Shikimate kinase from Actinomycetota poses a mixed chemical problem. The site considered here sets acidic and basic side chains close to hydrophobic ones, among loops with exposed backbone groups. A binder must make up for the water it displaces from each kind of surface.

Target sequence: MAPRAVLIGPPGSGKSTIASRLATLWHVERRDTDDDIESRAGKAIADIFVEDGEPAFRALEREAVAEAVAHHDGVLALGGGAVLAPETQELLESYTRDGGAVVFLDVSLAAAAPRVGLNASRPLLVGNPRARWVALMDERRPVYERLATLTVSTDKVTPAQVAAHIAAAVKEQA

Starting design, a helical minibinder of 67 residues: SKEDEEIIQGFTQYEVDLKKFLEKSKDEEEIKKQKKIFAKRVNKMKKRFPDRKDFLLDSLRYIFSNQ

The predicted pose of the binder on its target:
Amino acid sequence: MAPRAVLIGPPGSGKSTIASRLATLWHVERRDTDDDIESRAGKAIADIFVEDGEPAFRALEREAVAEAVAHHDGVLALGGGAVLAPETQELLESYTRDGGAVVFLDVSLAAAAPRVGLNASRPLLVGNPRARWVALMDERRPVYERLATLTVSTDKVTPAQVAAHIAAAVKEQA
Amino acid sequence: SKEDEEIIQGFTQYEVDLKKFLEKSKDEEEIKKQKKIFAKRVNKMKKRFPDRKDFLLDSLRYIFSNQ
Repeated sequence: MAPRAVLIGPPGSGKSTIASRLATLWHVERRDTDDDIESRAGKAIADIFVEDGEPAFRALEREAVAEAVAHHDGVLALGGGAVLAPETQELLESYTRDGGAVVFLDVSLAAAAPRVGLNASRPLLVGNPRARWVALMDERRPVYERLATLTVSTDKVTPAQVAAHIAAAVKEQA
Repeated sequence: SKEDEEIIQGFTQYEVDLKKFLEKSKDEEEIKKQKKIFAKRVNKMKKRFPDRKDFLLDSLRYIFSNQ
């Protein structure tokens, strides 16, 4: 069984909240690959980084995404960097060729910044994280856009409104 | 809230300061200790702010990227 929708997007796009709302609307389960990674490793992701390194985390991430796409039949949310792996990109392209919905939750820096705590009272001290978010988005946006069957802006809208929009759009595509 | 924003901004400042320290330090044992401390703080931040987990993952990438 394959997911009804896969949500992708950067930090501050609201993936987790929107995934929960959509799962409620569809009366299905929500799955998050980060939770799967921690369950499989038996420890928190930060501890995987310390003890095993980022490559080990990325391998677990690829495995968790592959397993969830193959077996989860609800709403699936991916970590923001998961789509960078070529294996994951190929998997999602196959999923969309088979009629699957990949939803890119787009967001501007202006909207994302307060959601991730990048609004600063001391601009010089916080400027690196804003620049880092922009660089992250510059790197990832071409991938998000290529993989997506549906792009939804989360600027100036509630998670409930976004979920309703996705539900309507996915129904029309079916 | 303003309190939540101050906590998150404080973490961001800590992350920036730590990255500068790690780039200048040659002490492998101190680097390892500081990364362990950072990971513990990431875990606390994730528990308090679960909706920011993707940002915290990028923070881990940022701090660990030179290793």

All structures and binding outcomes here are computed predictions, not measurements. Each mutant is made from the current lead, the best design so far, and compared with it. Target residues are identified as such; all others belong to the binder.

## Mutant 1

Would you keep the K46R/L60E mutant or drop it?

Result: Drop it; predicted binding suffers greatly. In helix 3, L60 rests against target I45, A46 and F49. Glutamate loses the isoleucine contact and brings a charge to a hydrophobic patch, where shedding its water is probably costly. In helix 2, K46R trades a salt bridge with target E38 for contact with target I45, so either substitution may contribute.

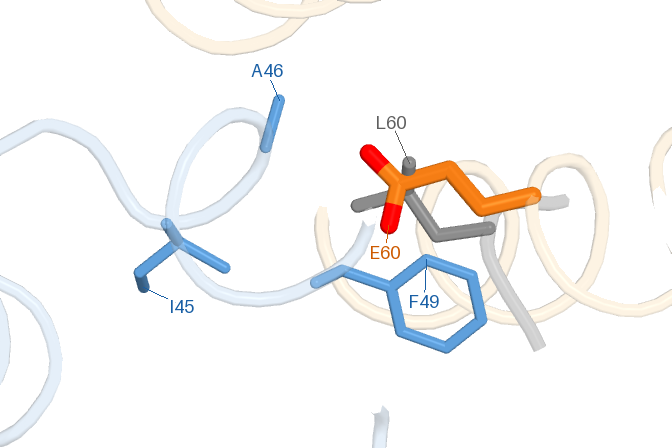
L60E beside target I45, A46 and F49, with the old side chain gray, the new one orange and target residues blue. Throughout, dashed lines are the polar contacts of just the one model drawn; the text counts only contacts that most of the models share.

## Mutant 2

True or false: E15K/D51N would cost the binder some of its binding.

Result: False; predicted binding is retained, and the lead is unchanged. Reversing the charge of E15 in helix 1 removes its salt bridge with target R132, which suggests that this pairing is dispensable. Loop position 51 only grazes target S16 and T17 with either side chain.

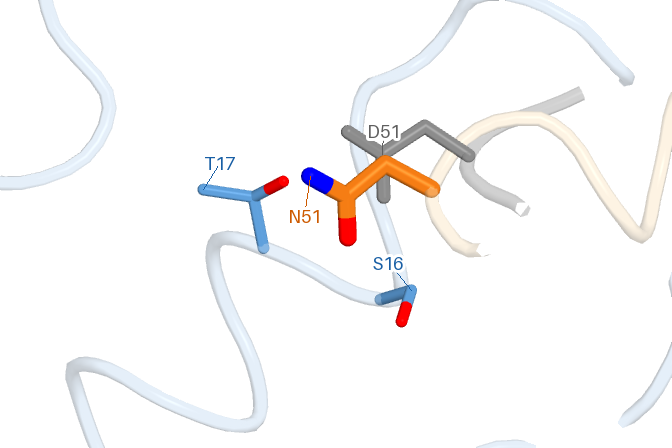
D51N beside target S16 and T17.

## Mutant 3

True or false: compared with the current lead, K53D/F64Y changes binding very little.

Result: False; modelled binding deteriorates sharply. In helix 3, K53 pairs with target D32, whereas aspartate sits near target D34 and probably repels it. Farther along, F64 lies against target F49 and V50, but tyrosine keeps only the valine contact.

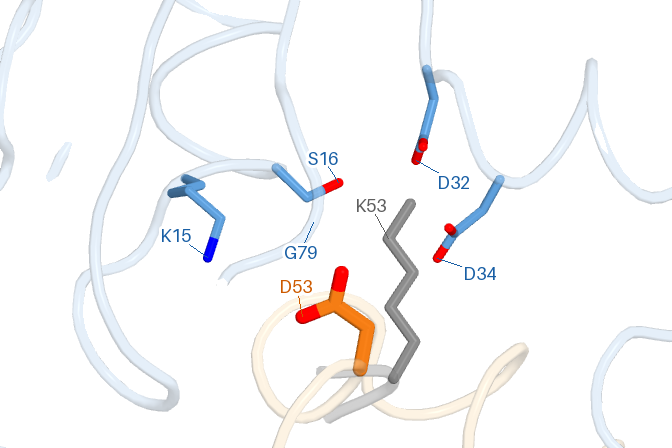
K53D among target K15, S16, D32, D34 and G79.

## Mutant 4

Does R41Y/F64Y cost us anything in binding?

Result: Yes, predicted binding weakens. Position 41 in helix 2 has no lasting target contact before or after. Y64 again covers only part of the hydrophobic patch, this time target F49, so its hydroxyl may fit poorly. The steeper loss in mutant 3 hints that K53D does harm of its own.

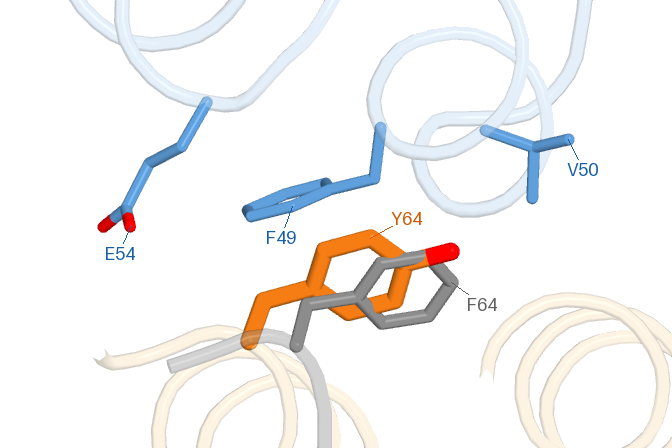
F64Y beside target F49, V50 and E54.

## Mutant 5

By your best estimate, does F55H/L57T strengthen, weaken or preserve binding?

Result: It strengthens predicted binding, and this mutant becomes the current lead. Both positions lie in helix 3. T57 keeps leucine's contact with target F57 and adds a hydrogen bond to target D34, plausibly because a hydroxyl suits a carboxylate neighbor. H55 stays against target P11 and V116 but leaves target L118. The gain comes despite lost salt bridges at K46 and K53, and cannot be assigned to either substitution alone.

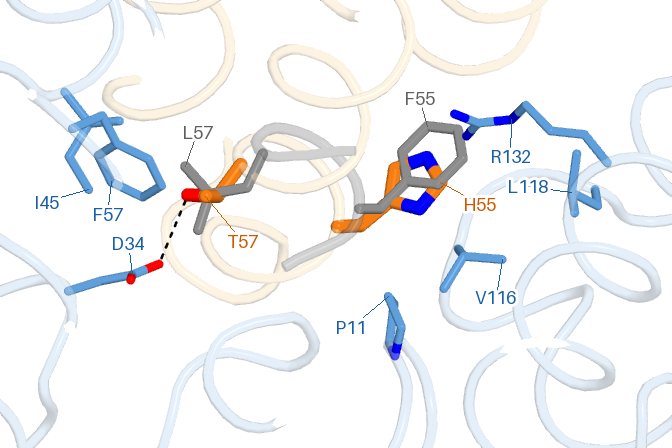
F55H/L57T among target P11, D34, I45, F57, V116, L118 and R132.

## Mutant 6

Is Q9R/V42A likely to gain or lose affinity?

Result: It is predicted to lose a great deal. In the lead, Q9 of helix 1 touches target R122 and L125; arginine instead puts a positive charge near target R122, probably causing repulsion. V42A shortens a helix 2 side chain and loses its contact with target A46. The T57 hydrogen bond also disappears.

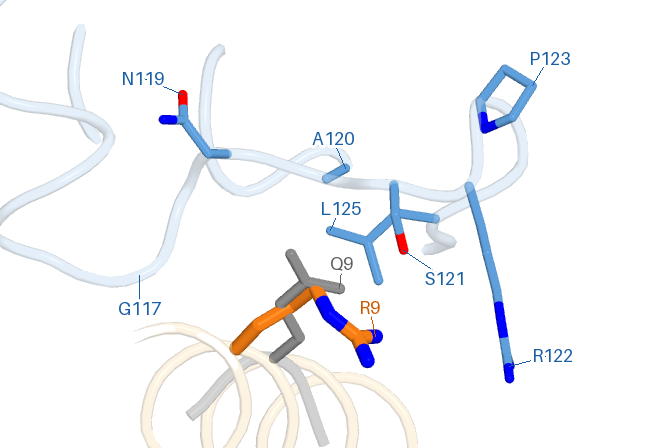
Q9R beside the target loop containing A120, R122 and L125.

## Mutant 7

Would you keep K20M/A39V/R52K/R61M or drop it?

Result: Drop it; computed binding suffers. M20 in helix 1 reaches target V126, and V39 in helix 2 extends from target A46 to target D47 and V50. However, R52K in the loop loses a hydrogen bond to the backbone of target V116, and R61M in helix 3 exchanges a salt bridge with target E61 for packing against target F49, E54 and R58. Extra packing may not repay the polar losses, or may itself crowd the interface.

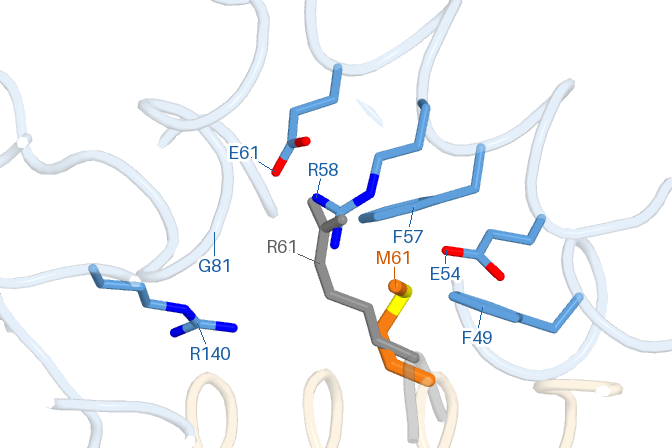
R61M among target F49, E54, R58, E61 and R140.

## Mutant 8

True or false: T12V/E15M/H55F/Y62F would cost the binder some of its binding.

Result: True, predicted binding falls. In helix 1, T12V shifts contact from target L125 to target G117 and L118, and E15M removes the salt bridge with target R132. F55 loses target P11, while F62 in helix 3 still lies against target R132. Stripping away polar groups may be responsible, but no single cause is isolated.

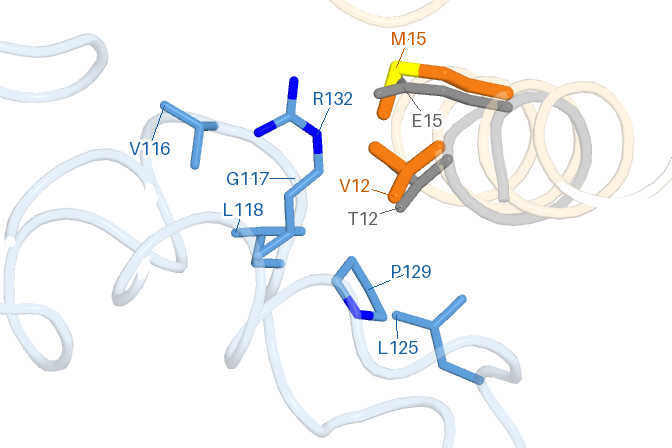
T12V/E15M among target G117, L118, L125, P129 and R132.

## Mutant 9

True or false: compared with the current lead, A39V/D58W changes binding very little.

Result: False; predicted binding deteriorates severely. D58 in helix 3 forms a salt bridge with target R140. Tryptophan adds contact with target R132 and W133 but cannot replace that charge pairing, and its bulk may displace the binder. V39 again reaches target V50 and could share the blame.

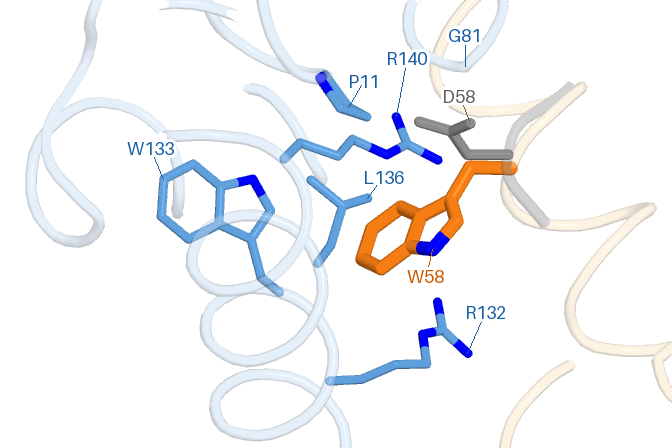
D58W among target P11, R132, W133, L136 and R140.

## Mutant 10

Does E15M/V42I/H55F/R61M cost us anything in binding?

Result: No cost is predicted; binding holds, and the lead stays. I42 preserves valine's contact with target A46. F55 loses target P11, the salt bridges of E15 and R61 vanish, and M61 settles against target F49 and R58. Unless these effects offset one another, the losses in mutants 7 and 8 probably arise from substitutions absent here.

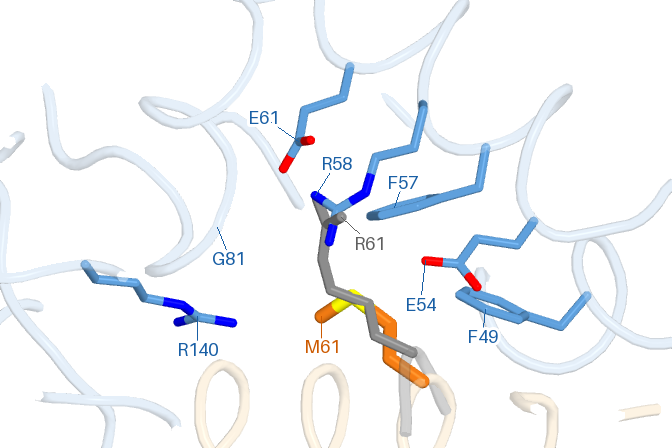
R61M beside target F49, F57, R58, E61 and G81.

## Mutant 11

By your best estimate, does K46S/F64N strengthen, weaken or preserve binding?

Result: It greatly weakens modelled binding. K46 only brushes the target in this lead, so serine has little contact to lose. The likelier cause is F64N, which replaces an aromatic ring with a small polar amide that scarcely reaches target F49 and V50.

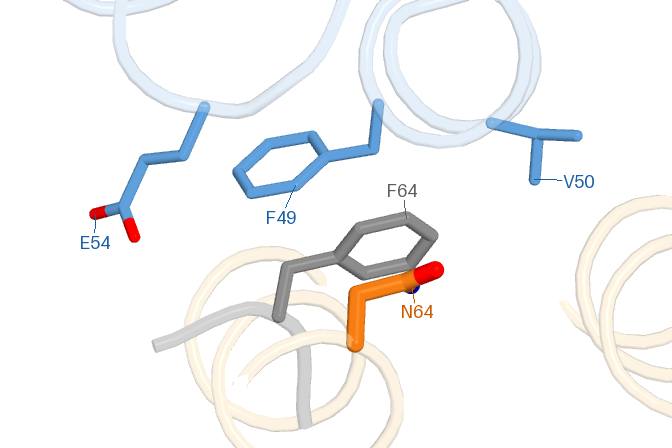
F64N beside target F49, V50 and E54.

## Mutant 12

Is Q9L/K36L likely to gain or lose affinity?

Result: Likely neither; predicted affinity holds, and neither substitution is carried forward. L9 merely skims the target loop where glutamine meets target R122 and L125. In helix 2, K36L loosens contact with target V50. These contacts seem to contribute little, and leucine finds no better fit.

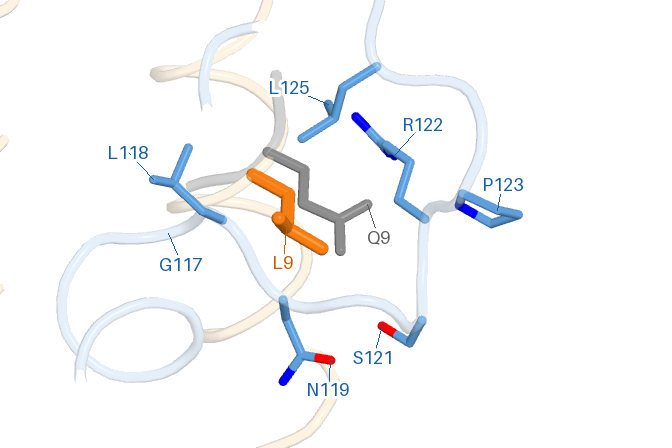
Q9L beside target G117, L118, N119, R122 and L125.

## Mutant 13

Would you keep Q9E/T12N/K20R/R41T or drop it?

Result: Keep it; predicted binding improves, making this the current lead. Where T12 only leans on target L125 and P129, N12 hydrogen-bonds to the backbone of target V116 and G117 while touching target L118 and P129. An amide is a natural partner for exposed peptide groups. E9 moves onto target G117 and A120, R20 gains contact with target V126, and position 41 still has no stable partner. Helix 1 appears to fit the loop better, although the credit cannot be divided.

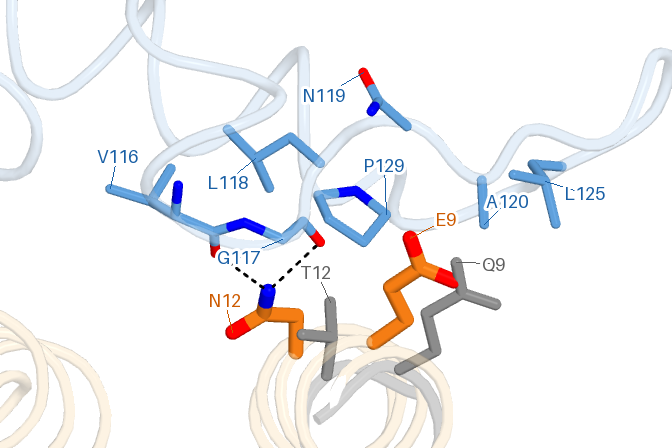
Q9E/T12N among target V116, G117, L118, A120 and P129.

## Mutant 14

True or false: E15D/R20H/D58Q/Y62L would cost the binder some of its binding.

Result: True, and the predicted loss is large. D58Q reduces the salt bridge with target R140 to a hydrogen bond, and Y62L puts an aliphatic group against target R132 in place of a ring. Both are plausible causes, since D15 keeps its salt bridge and H20 adds a hydrogen bond to the backbone of target V126. K53 and T57 also lose polar contacts.

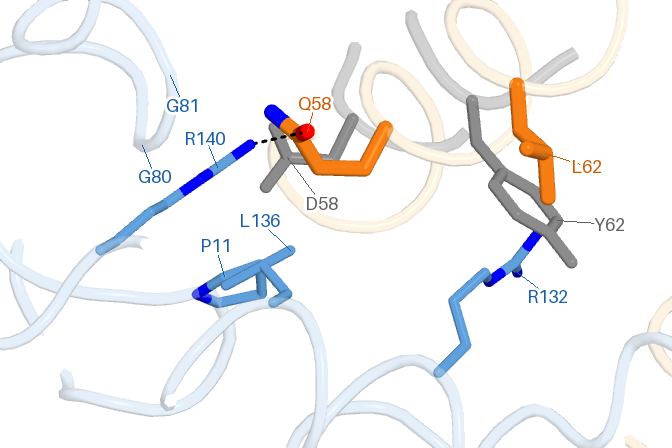
D58Q/Y62L among target P11, R132, L136 and R140.

## Mutant 15

True or false: compared with the current lead, E9M/A39L changes binding very little.

Result: False; computed binding deteriorates steeply. M9 keeps target G117 but loses target A120. L39 reaches target V50, while K36 and V42 lose their contacts with target V50 and A46, respectively. A larger residue at 39 may wedge helix 2 away, which would also fit both A39V mutants.

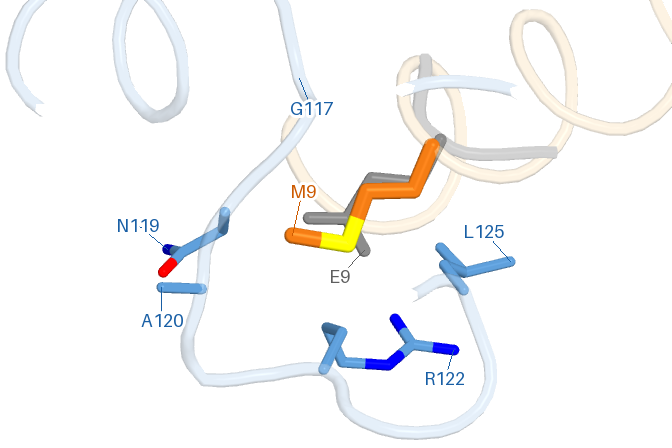
E9M beside target G117, N119, A120, R122 and L125.

## Mutant 16

Does E9P/D17N/L60Y/Y62D cost us anything in binding?

Result: Yes, much of the predicted binding is lost. The binder cannot be placed reliably, so new contacts offer no explanation. Proline may disrupt helix 1, tyrosine may overfill the space L60 occupies against target I45, A46 and F49, and Y62D removes the ring beside target R132. D17 has only a glancing contact to lose.

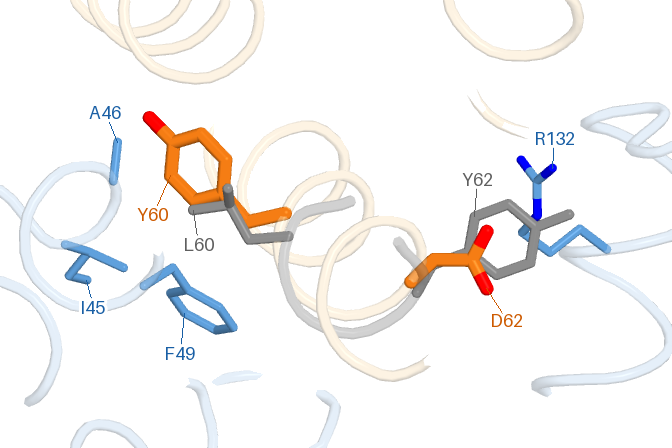
L60Y/Y62D with target I45, A46, F49 and R132.

## Mutant 17

By your best estimate, does Y62R/F64H strengthen, weaken or preserve binding?

Result: It weakens binding, by this prediction. Y62R replaces ring packing against target R132 with a probably repulsive positive charge. H64 still touches target F49 and V50, though its more polar ring may suit them less well. Helix 1 also loses some packing against target P129 and R132.

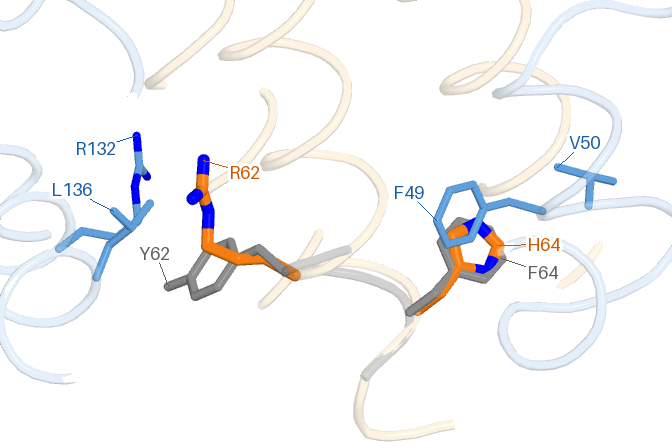
Y62R/F64H among target F49, V50, R132 and L136.

## What the target wants

The best design overall is mutant 13, which carries Q9E/T12N/K20R/R41T/F55H/L57T. It is predicted to bind better than the start, with a confidently modelled interface.

Final sequence: SKEDEEIIEGFNQYEVDLKRFLEKSKDEEEIKKQKKIFAKTVNKMKKRFPDRKDHLTDSLRYIFSNQ

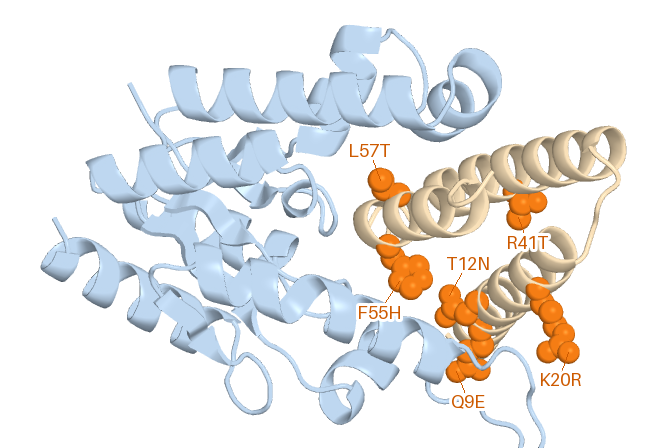
The final complex, with the target pale blue, the binder pale orange and side chains that differ from the start as orange spheres.

Because every mutant combines substitutions, preferences at single positions are inferences. The predictions favor an interface centered on helix 3, with hydrophobic L60 and F64 covering target I45, A46, F49 and V50, and aromatic Y62 against target R132. They favor a negative charge at 58 for target R140, a positive one at 53 near target D32, and a small hydrogen-bond donor at 57 for target D34, introduced together with H55.

Along the target loop, the favored design offers hydrogen bonds to the backbone from N12 and R52, with E9 and R20 packing nearby. Helix 2 fares best with a small alanine at 39 and valine or isoleucine at 42 against target A46. The salt bridges of E15 and R61 appear replaceable.

The predictions disfavor charge or extra bulk at 60, polar groups at 64, larger residues at 39 and loss of the carboxylate at 58. They also argue against setting an acid at 53 beside target D34, or arginine at 9 or 62 beside the target's own arginines.